# Fitting a minibinder to a pyridoxamine 5'-phosphate oxidase domain protein

This site asks a binder to satisfy oily and charged chemistry side by side. Aromatic and aliphatic side chains lie among arginines, lysines, glutamate and exposed backbone, and any polar group that loses its water needs a new partner. The target is a pyridoxamine 5'-phosphate oxidase N-terminal domain-containing protein from Pseudomonadota, and the binder is a helical miniprotein of 63 residues.

Target sequence: MQSQTTYQESEMDEKLIAAIRAIHEPDEWVHFSSIGPDGGPHVTPLMMGIHEKGLLFSFTGKQKKRNLERDPRACVSICKPVIMSHVIVWGKVDIRHDVEAQEMWNGMIMEAFGEERLNQIQRELSLEQTSLGVLKPDRYRIYDID

Starting binder: MSETTRRAEAAVERAAAEDPSVAIAYAIIVQEEPEDLEEFYRIIDKAIRDGDDVRDLIRILKN

Computed backbone of the complex, before any changes:
């Protein structure tokens, strides 16, 4: 299967969503990269949700939020060990705290952990601490999937 | 180091000893800025007092 580079001008397309869903489970970490304070790369594993408006991330650690507030560019690598299949997405992250963002965050947590765990987590995390990042893809590459 | 921090740290270390994914999450969290780590312990201590499961909370807070 050939790798693909597709320029996406506005939204998540069906090809990207299908490719991600083929290899990613809601409770699995992906590798998220942002631009650190010295202009160098910052990379950490974190959970990811999939939404029609973009890829969803929860930023409870503040370094990623600081990076993205300074420079919204990000890259995410979605892969599994010992297989060639993966998806790489480049885009810009919009950090949100509004009611819609909270509902999207809840959906992401519900899908990964279930309702009981969501209720416990909501007791322990304030709205400020549950910031939602929405990565809107600029381009992506799909490797060895469909 | 406050009693809150000591209690939370001990609970997190116990959870990490029992669950490799918690251990990985905690290893990442301890690399955060000191103020972020202090907030992490504060949240964990509250969860302990509320009787909530800290393991999945730690995994989320690593984000």
């Amino acid at each position: 299967m050939q790798s693909q580079t597709t320029y996406q001008e506005s939204e998540m397309d069906e090809k990207l969503i299908a490719a991600i869903r083929a290899i990613h489970e809601p409770d699995e970490w992906v590798h998220f990269s942002s631009i650190g304070p010295d202009g160098g790369p910052h990379v950490t594993p974190l959970m990811m949700g999939i939404h029609e408006k973009g890829l969803l991330f929860s930023f409870t650690g503040k370094q990623k939020k600081r990076n993205l507030e300074r420079d919204p560019r990000a890259c995410v690598s979605i892969c599994k060990p010992v297989i060639m299949s993966h998806v790489i997405v480049w885009g810009k992250v919009d950090i949100r705290h509004d009611v819609e963002a909270q509902e999207m965050w809840n959906g992401m947590i519900m899908e990964a952990f279930g309702e009981e765990r969501l209720n416990q987590i909501q007791r322990e995390l304030s709205l400020e601490q549950t910031s939602l990042g929405v990565l809107k893809p600029d381009r992506y590459r799909i490797y060895d999937i469909d | 180091m406050s009693e809150t921090t000591r209690r939370a740290e001990a609970a997190v270390e116990r959870a990490a000893a029992e669950d490799p994914s918690v251990a990985i999450a905690y290893a990442i969290i301890v690399q955060e800025e000191p103020e972020d780590l202090e907030e992490f312990y504060r949240i964990i201590d509250k969860a302990i007092r509320d009787g909530d499961d800290v393991r999945d909370l730690i995994r989320i807070l690593k984000n």

Every structure and binding outcome here is a prediction from a modeled interface, not a measurement. Each trial alters the running best, initially the starting binder.

## 1. K62M

Problem: Binder Lys62, in helix 4, rests against target Trp29 and hydrogen-bonds to the backbone of target Pro45. Will K62M let the binder engage the target more strongly?

Solution: Yes, far more strongly, by prediction. Met62 lies against both Trp29 and Pro45, and binder Ser21, Glu32 and Glu33 gain contacts while some others lapse. An uncharged, flexible chain probably suits these rings better than lysine does. K62M is carried forward.

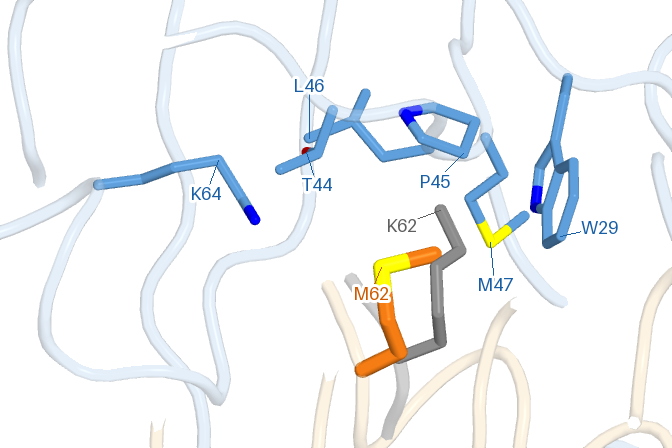
K62M near target Trp29 and Pro45, with the old side chain gray, the new one orange and target residues blue. These views use one predicted model apiece and draw its polar contacts as dashes; the discussion ignores those that don't recur across predictions.

## 2. I60W

Problem: Binder Ile60, in helix 4, touches target Phe113 and Ile121, and its backbone hydrogen-bonds to target Thr60. Would swapping the running best for the I60W variant improve our hit?

Solution: No, the predicted move is lateral. Trp60 reaches target Met47, Trp105, Ile109, Ile121 and Leu125 but gives up Thr60 and Phe113, so gains and losses may cancel. Ile60 stays.

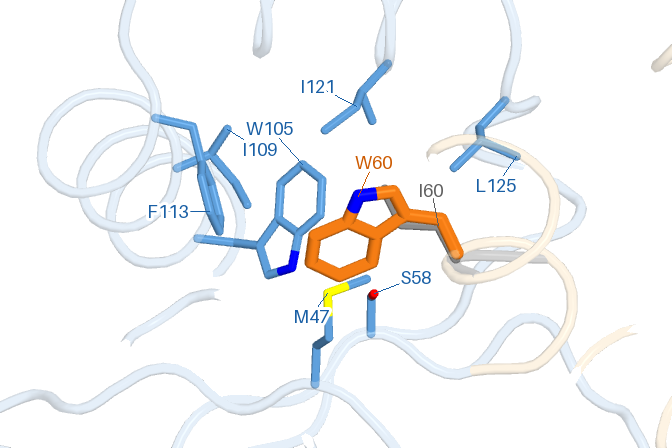
I60W among target Met47, Trp105, Ile109 and Ile121.

## 3. D52F

Problem: Binder Asp52, in a loop, forms a salt bridge with target Arg123 and touches Gln120 and the like-charged Glu124. Say we engineer in D52F. Gain, loss, or no real change in binding?

Solution: A large predicted loss. The variant has no reliable modeled placement, so its contacts are unknown. Plausibly, a nonpolar ring is a poor substitute for a salt bridge in such polar surroundings.

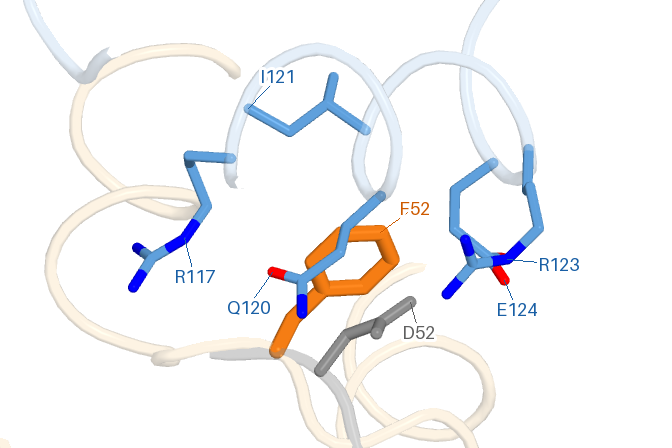
D52F beside target Gln120, Arg123 and Glu124.

## 4. E39D

Problem: Binder Glu39, in helix 3, only grazes target Gln129. Does E39D leave the binder's affinity intact?

Solution: Yes, predicted affinity is intact. The shorter Asp39 makes no lasting target contact, and there is apparently little to lose. The running best keeps Glu39.

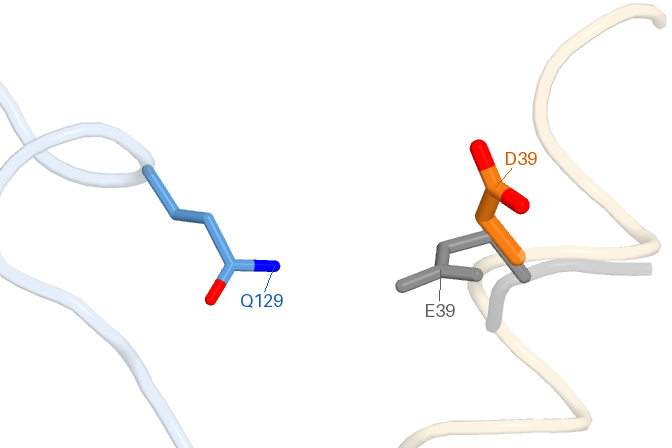
E39D near target Gln129.

## 5. A25L+I60F

Problem: Binder Ala25, in helix 2, brushes target Trp29, while Ile60 meets target Thr60, Phe113 and Ile121. Will A25L+I60F make the binder engage more strongly?

Solution: No, far less strongly in the model. Leu25 leans on Trp29, and Phe60 contacts target Met47, Phe113, Arg117 and Ile121 without the Thr60 bond. Binder Glu32 and Glu33 also lose hydrogen bonds. Added bulk may shift the binder, but neither change can be singled out.

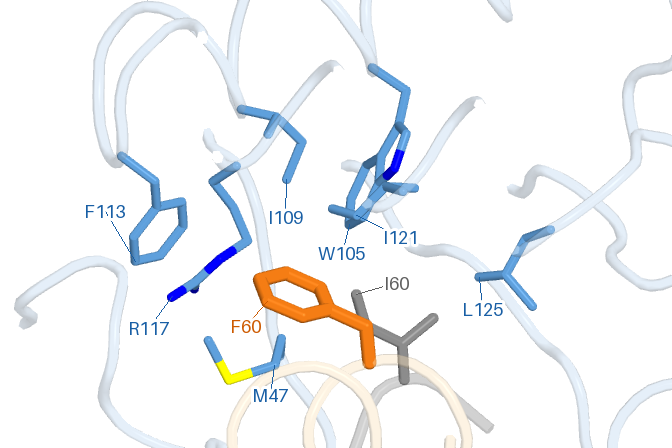
I60F among target Met47, Phe113, Arg117 and Ile121.

## 6. I43K

Problem: Binder Ile43, in helix 3, sits against target Leu125. Would the I43K variant be an improvement on the running best?

Solution: No, a predicted setback. Lys43 hydrogen-bonds to target Gln129 and the Glu124 backbone, but neither it nor binder Leu57 now touches Leu125. The polar bonds seem not to repay the lost hydrophobic contact.

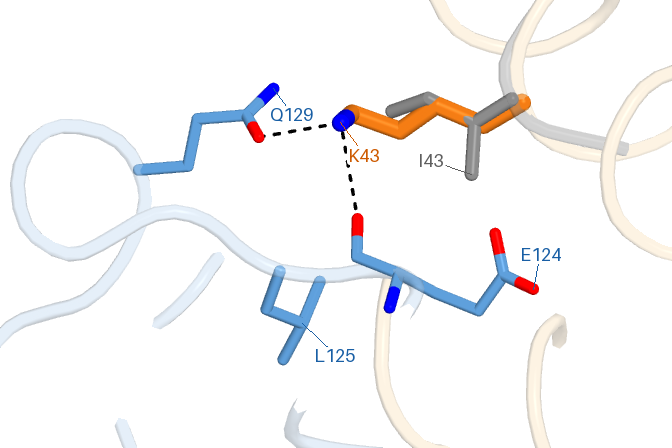
I43K near target Glu124, Leu125 and Gln129.

## 7. D50R+M62K

Problem: Binder Asp50, in helix 3, lies near the like charge of target Glu124, and Met62 covers target Trp29 and Pro45. Say we introduce D50R+M62K. Gain, loss, or no real change?

Solution: A large computed loss. Arg50 pairs with Glu124 but approaches the positive target Arg123, and binder Lys46 loses its salt bridge. Binder Lys62 resumes its original contacts. Given trial 1, that reversal probably explains much of the drop, leaving Arg50's share uncertain.

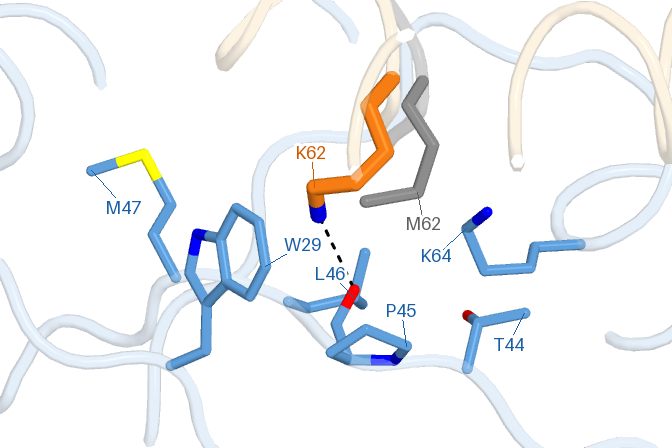
M62K beside target Trp29 and Pro45.

## 8. E32D

Problem: Binder Glu32, in helix 2, touches and hydrogen-bonds to target His42. Does affinity survive E32D?

Solution: Yes, modeled affinity is about the same. Asp32 keeps the hydrogen bond and touches target Gln63, suggesting that either acid can reach. The change is not kept.

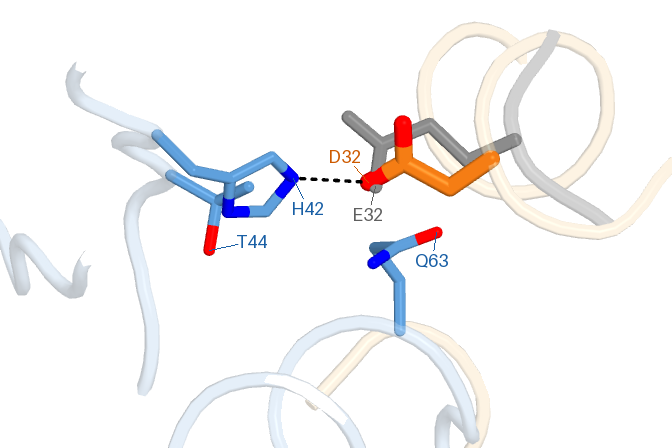
E32D with target His42, Thr44 and Gln63.

## 9. D53A

Problem: Binder Asp53, in a loop, forms a salt bridge with target Arg117, and its backbone bonds to target Gln120. Will D53A let the binder engage more strongly?

Solution: No, about as strongly, by prediction. Ala53 retains only the backbone bond, while binder Glu39 and Lys46 gain hydrogen bonds. The salt bridge may be worth little, or those gains may offset it. Asp53 stays.

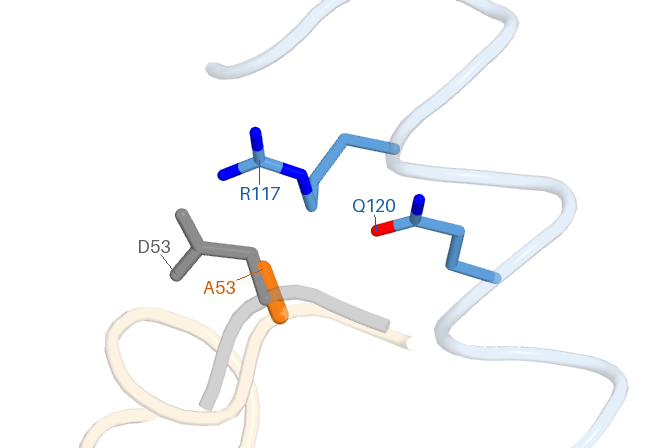
D53A near target Arg117 and Gln120.

## 10. D36Y+D52S

Problem: Binder Asp36, in helix 3, pairs with target Lys62, as Asp52 does with target Arg123. Would trading the running best for D36Y+D52S improve our hit?

Solution: No, the model sees a lateral change. Tyr36 just skims target Arg66, while Ser52 hydrogen-bonds to target Arg123 and Glu124. Serine may compensate for the lost charge pairing by bonding to both neighbors without repelling either, though its effect is not isolated. Neither change is kept.

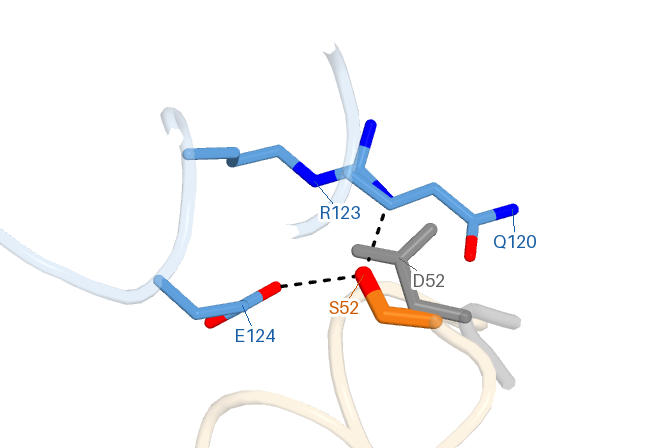
D52S with target Gln120, Arg123 and Glu124.

## 11. D52Y

Problem: Binder Asp52 still faces target Gln120, Arg123 and Glu124. Say we engineer in D52Y. Gain, loss, or no real change?

Solution: A predicted loss. Tyr52 touches the same residues and hydrogen-bonds to Arg123, but the salt bridge goes and binder Asp53 loses contacts. A ring probably crowds this loop, and the hydroxyl may explain why tyrosine fares less badly than phenylalanine.

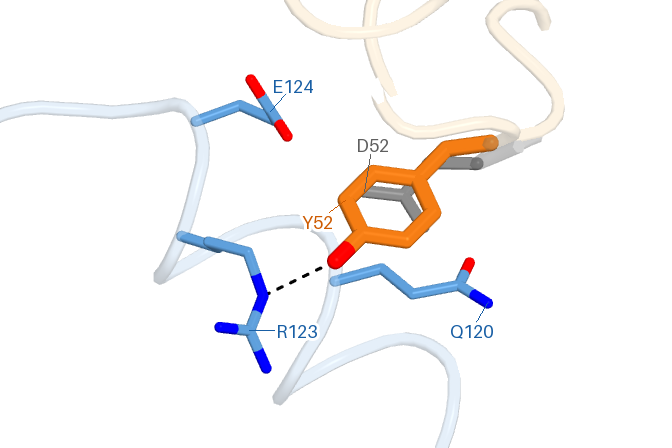
D52Y beside target Gln120, Arg123 and Glu124.

## 12. D50N+D56P

Problem: Binder Asp50 neighbors target Glu124, while Asp56, in helix 4, touches target Phe113 and pairs with Arg117. Does D50N+D56P leave affinity intact?

Solution: No, predicted affinity drops. Asn50 hardly reaches Glu124, Pro56 merely touches Arg117, and binder Lys46 loses its salt bridge. Proline lacks a backbone amide hydrogen and may disturb the helix, although either change could be responsible.

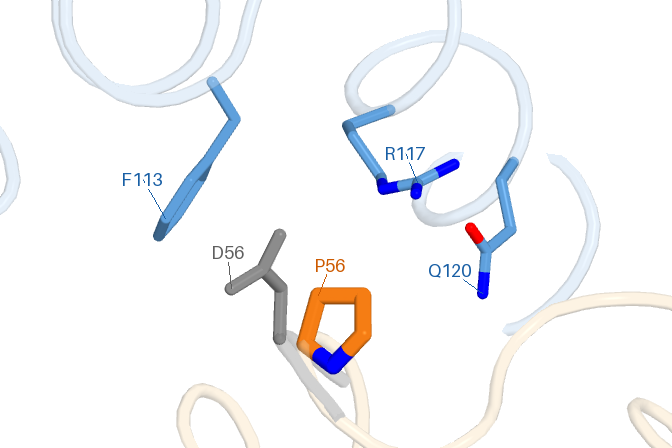
D56P near target Phe113, Arg117 and Gln120.

## 13. D53K+I60H

Problem: Binder Asp53 pairs with target Arg117, and Ile60 lies against target Phe113 and Ile121. Will D53K+I60H strengthen engagement?

Solution: No, predicted engagement is far weaker, and no dependable arrangement emerges. Lys53 might repel Arg117, and His60 would bring a polar ring into oily surroundings. This trial cannot separate those possibilities.

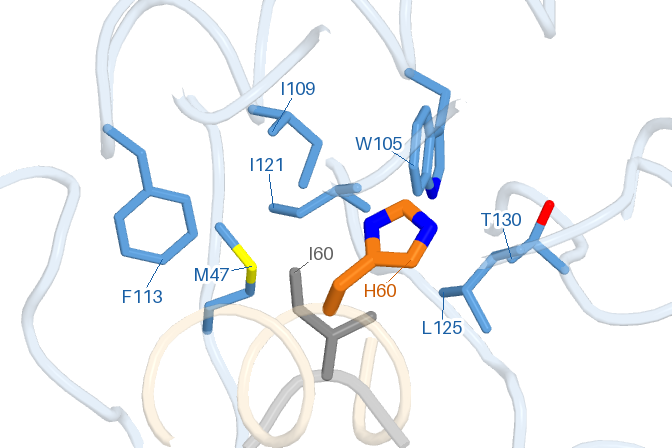
I60H laid onto the earlier design's pose, near target Phe113 and Ile121.

## 14. L57K

Problem: Binder Leu57, in helix 4, nestles against target Glu124 and Leu125. Would replacing the running best with L57K improve our hit?

Solution: No, a major predicted setback. The model cannot place this variant with confidence. Burying a charge beside Leu125 likely costs more than pairing with Glu124 could return.

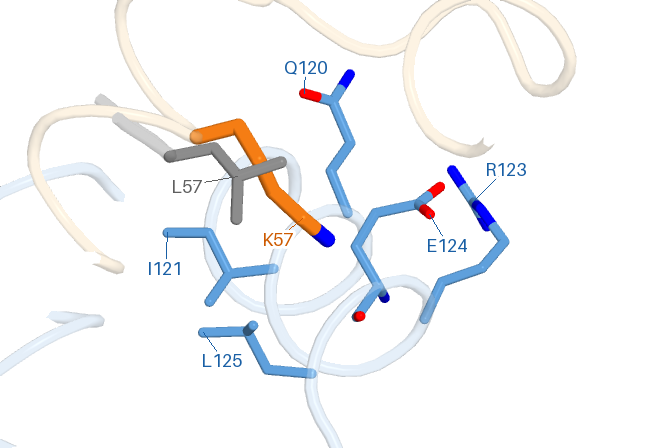
L57K overlaid on the earlier design's pose, with target Ile121, Glu124 and Leu125.

## 15. E18Y+D56I

Problem: Binder Glu18, in helix 1, has no persistent target contact, while Asp56 touches target Phe113 and pairs with Arg117. Say we build E18Y+D56I. Gain, loss, or no real change?

Solution: A predicted gain. Ile56 fits against target Phe113, Arg117 and Ile121, although binder Ile60 lets go of Phe113. Tyr18 finds no steady partner, so hydrophobic contact at position 56 is the likelier explanation, but it is not tested alone. Both changes are carried forward.

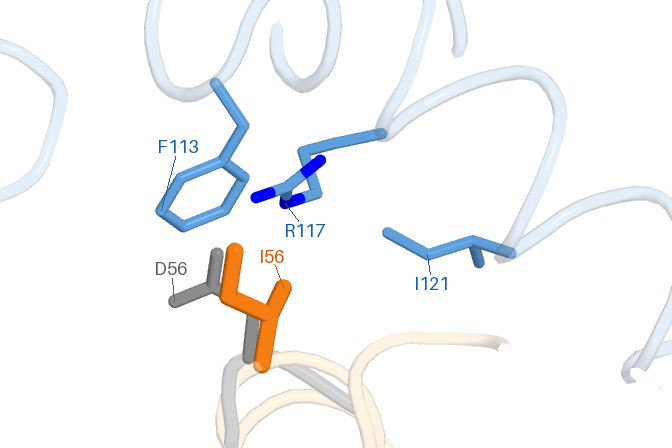
D56I with target Phe113, Arg117 and Ile121.

## 16. A47R

Problem: Binder Ala47, in helix 3, abuts target Glu124. Does A47R preserve affinity?

Solution: No, computed affinity falls sharply, with no trustworthy bound structure. Arginine could in principle pair with glutamate, but there is probably too little room for it here.

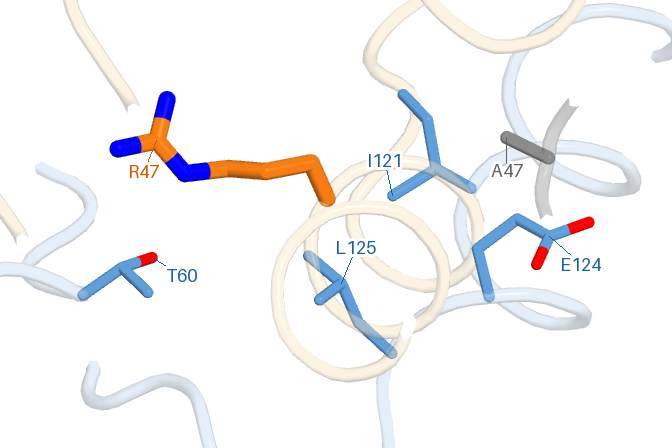
A47R laid onto the earlier design's pose, near target Glu124 and Leu125.

## 17. I24E+N63Q

Problem: Binder Ile24, in helix 2, rests on target Trp29. The binder's terminal Asn63 touches target Ser58 and bonds backbone to backbone with Thr60 and Gly61. Will I24E+N63Q let the binder engage more strongly?

Solution: No, far less strongly, by prediction, and the binder's position is unresolved. A carboxylate against Trp29 is a plausible cause, but this pair alone cannot establish that.

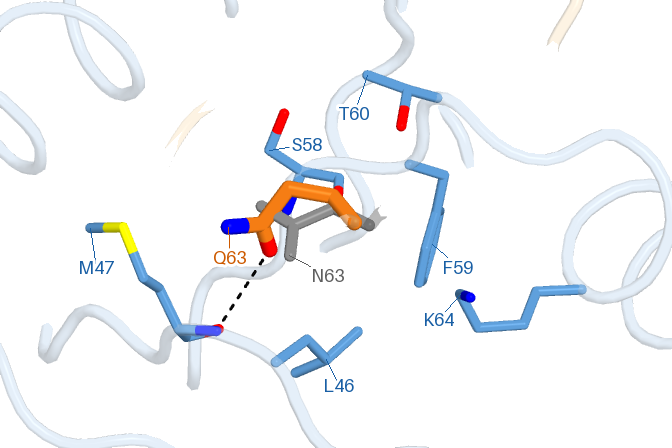
N63Q near target Leu46, Met47, Ser58 and Thr60.

## 18. L61F+N63Q

Problem: Binder Leu61, in helix 4, touches target Leu125, and Asn63 meets target Ser58, Thr60 and Gly61. Would swapping in L61F+N63Q improve our hit?

Solution: Yes, a predicted improvement. Phe61 lies against Thr60. Binder Gln63 keeps the existing backbone bonds, reaches target Leu46 and Met47, and hydrogen-bonds to the Met47 and Ser58 backbones. Binder Leu57 and Ile60 gain hydrophobic contacts too. Glutamine's extra reach may help, but the credit belongs to the pair, and both are carried forward. This also makes I24E the likelier cause in trial 17.

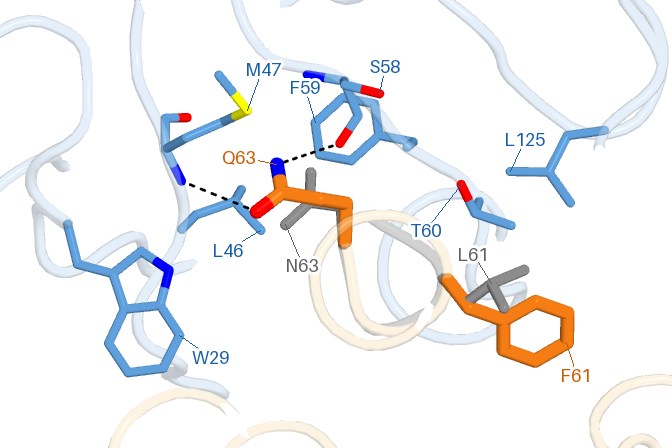
L61F+N63Q with target Leu46, Met47, Ser58, Thr60 and Leu125.

## 19. I60L

Problem: Binder Ile60 now touches target Ile121 and Leu125, its backbone still bonded to target Thr60. Say we engineer in I60L. Gain, loss, or no real change?

Solution: A large predicted loss, without a convincing placement. Side-chain shape may matter, yet tryptophan is tolerated in the earlier design of trial 2, and the contacts do not explain so steep a drop.

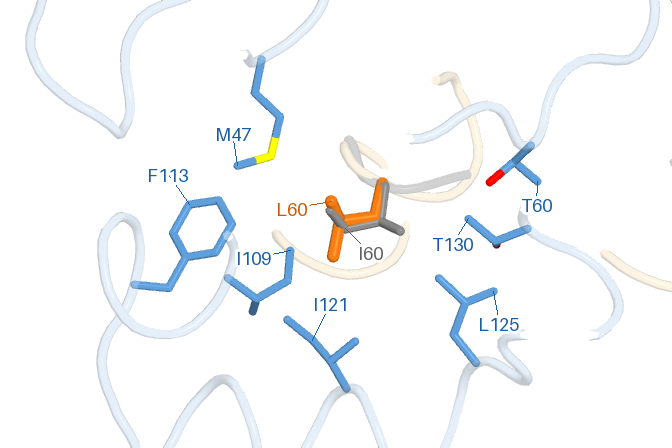
I60L overlaid on the earlier design's pose, with target Thr60, Ile121 and Leu125.

## What this target wants from a binder

The best design overall comes from trial 18. It carries E18Y+D56I+L61F+K62M+N63Q, has a confidently modeled interface, and is predicted to bind far better than the start.

Final binder: MSETTRRAEAAVERAAAYDPSVAIAYAIIVQEEPEDLEEFYRIIDKAIRDGDDVRILIRIFMQ

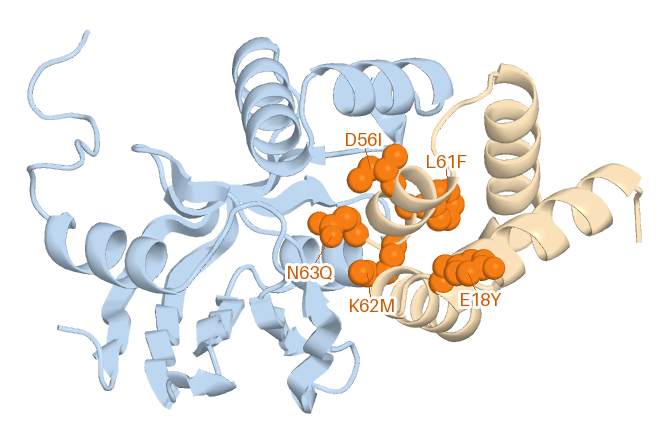
The final complex, with the target pale blue, the binder pale orange and side chains that differ from the start as orange spheres.

The predictions favor a hydrophobic face on binder helix 4. Met62, the only improvement made by a single change, joins binder Ile24 against target Trp29. Binder Ile56, Leu57 and Ile60, helped by Ile43, cover the patch formed by target Phe113, Ile121 and Leu125. At the binder's end, Phe61 and Gln63 are favored together, placing a ring against target Thr60 and an amide within reach of the target backbone.

At the polar edge, the predictions favor keeping binder position 47 small and position 52 small and polar. They tolerate shorter acids at binder positions 32 and 39, and alanine at 53.

They argue against lysine at binder positions 43, 57 and 62, arginine at 47 and aromatic rings at 52. Glutamate at 24 and proline at 56 are also suspect, though only from paired changes. Position 60 is best left as isoleucine, since no replacement tried improves predicted binding and even leucine sharply weakens it.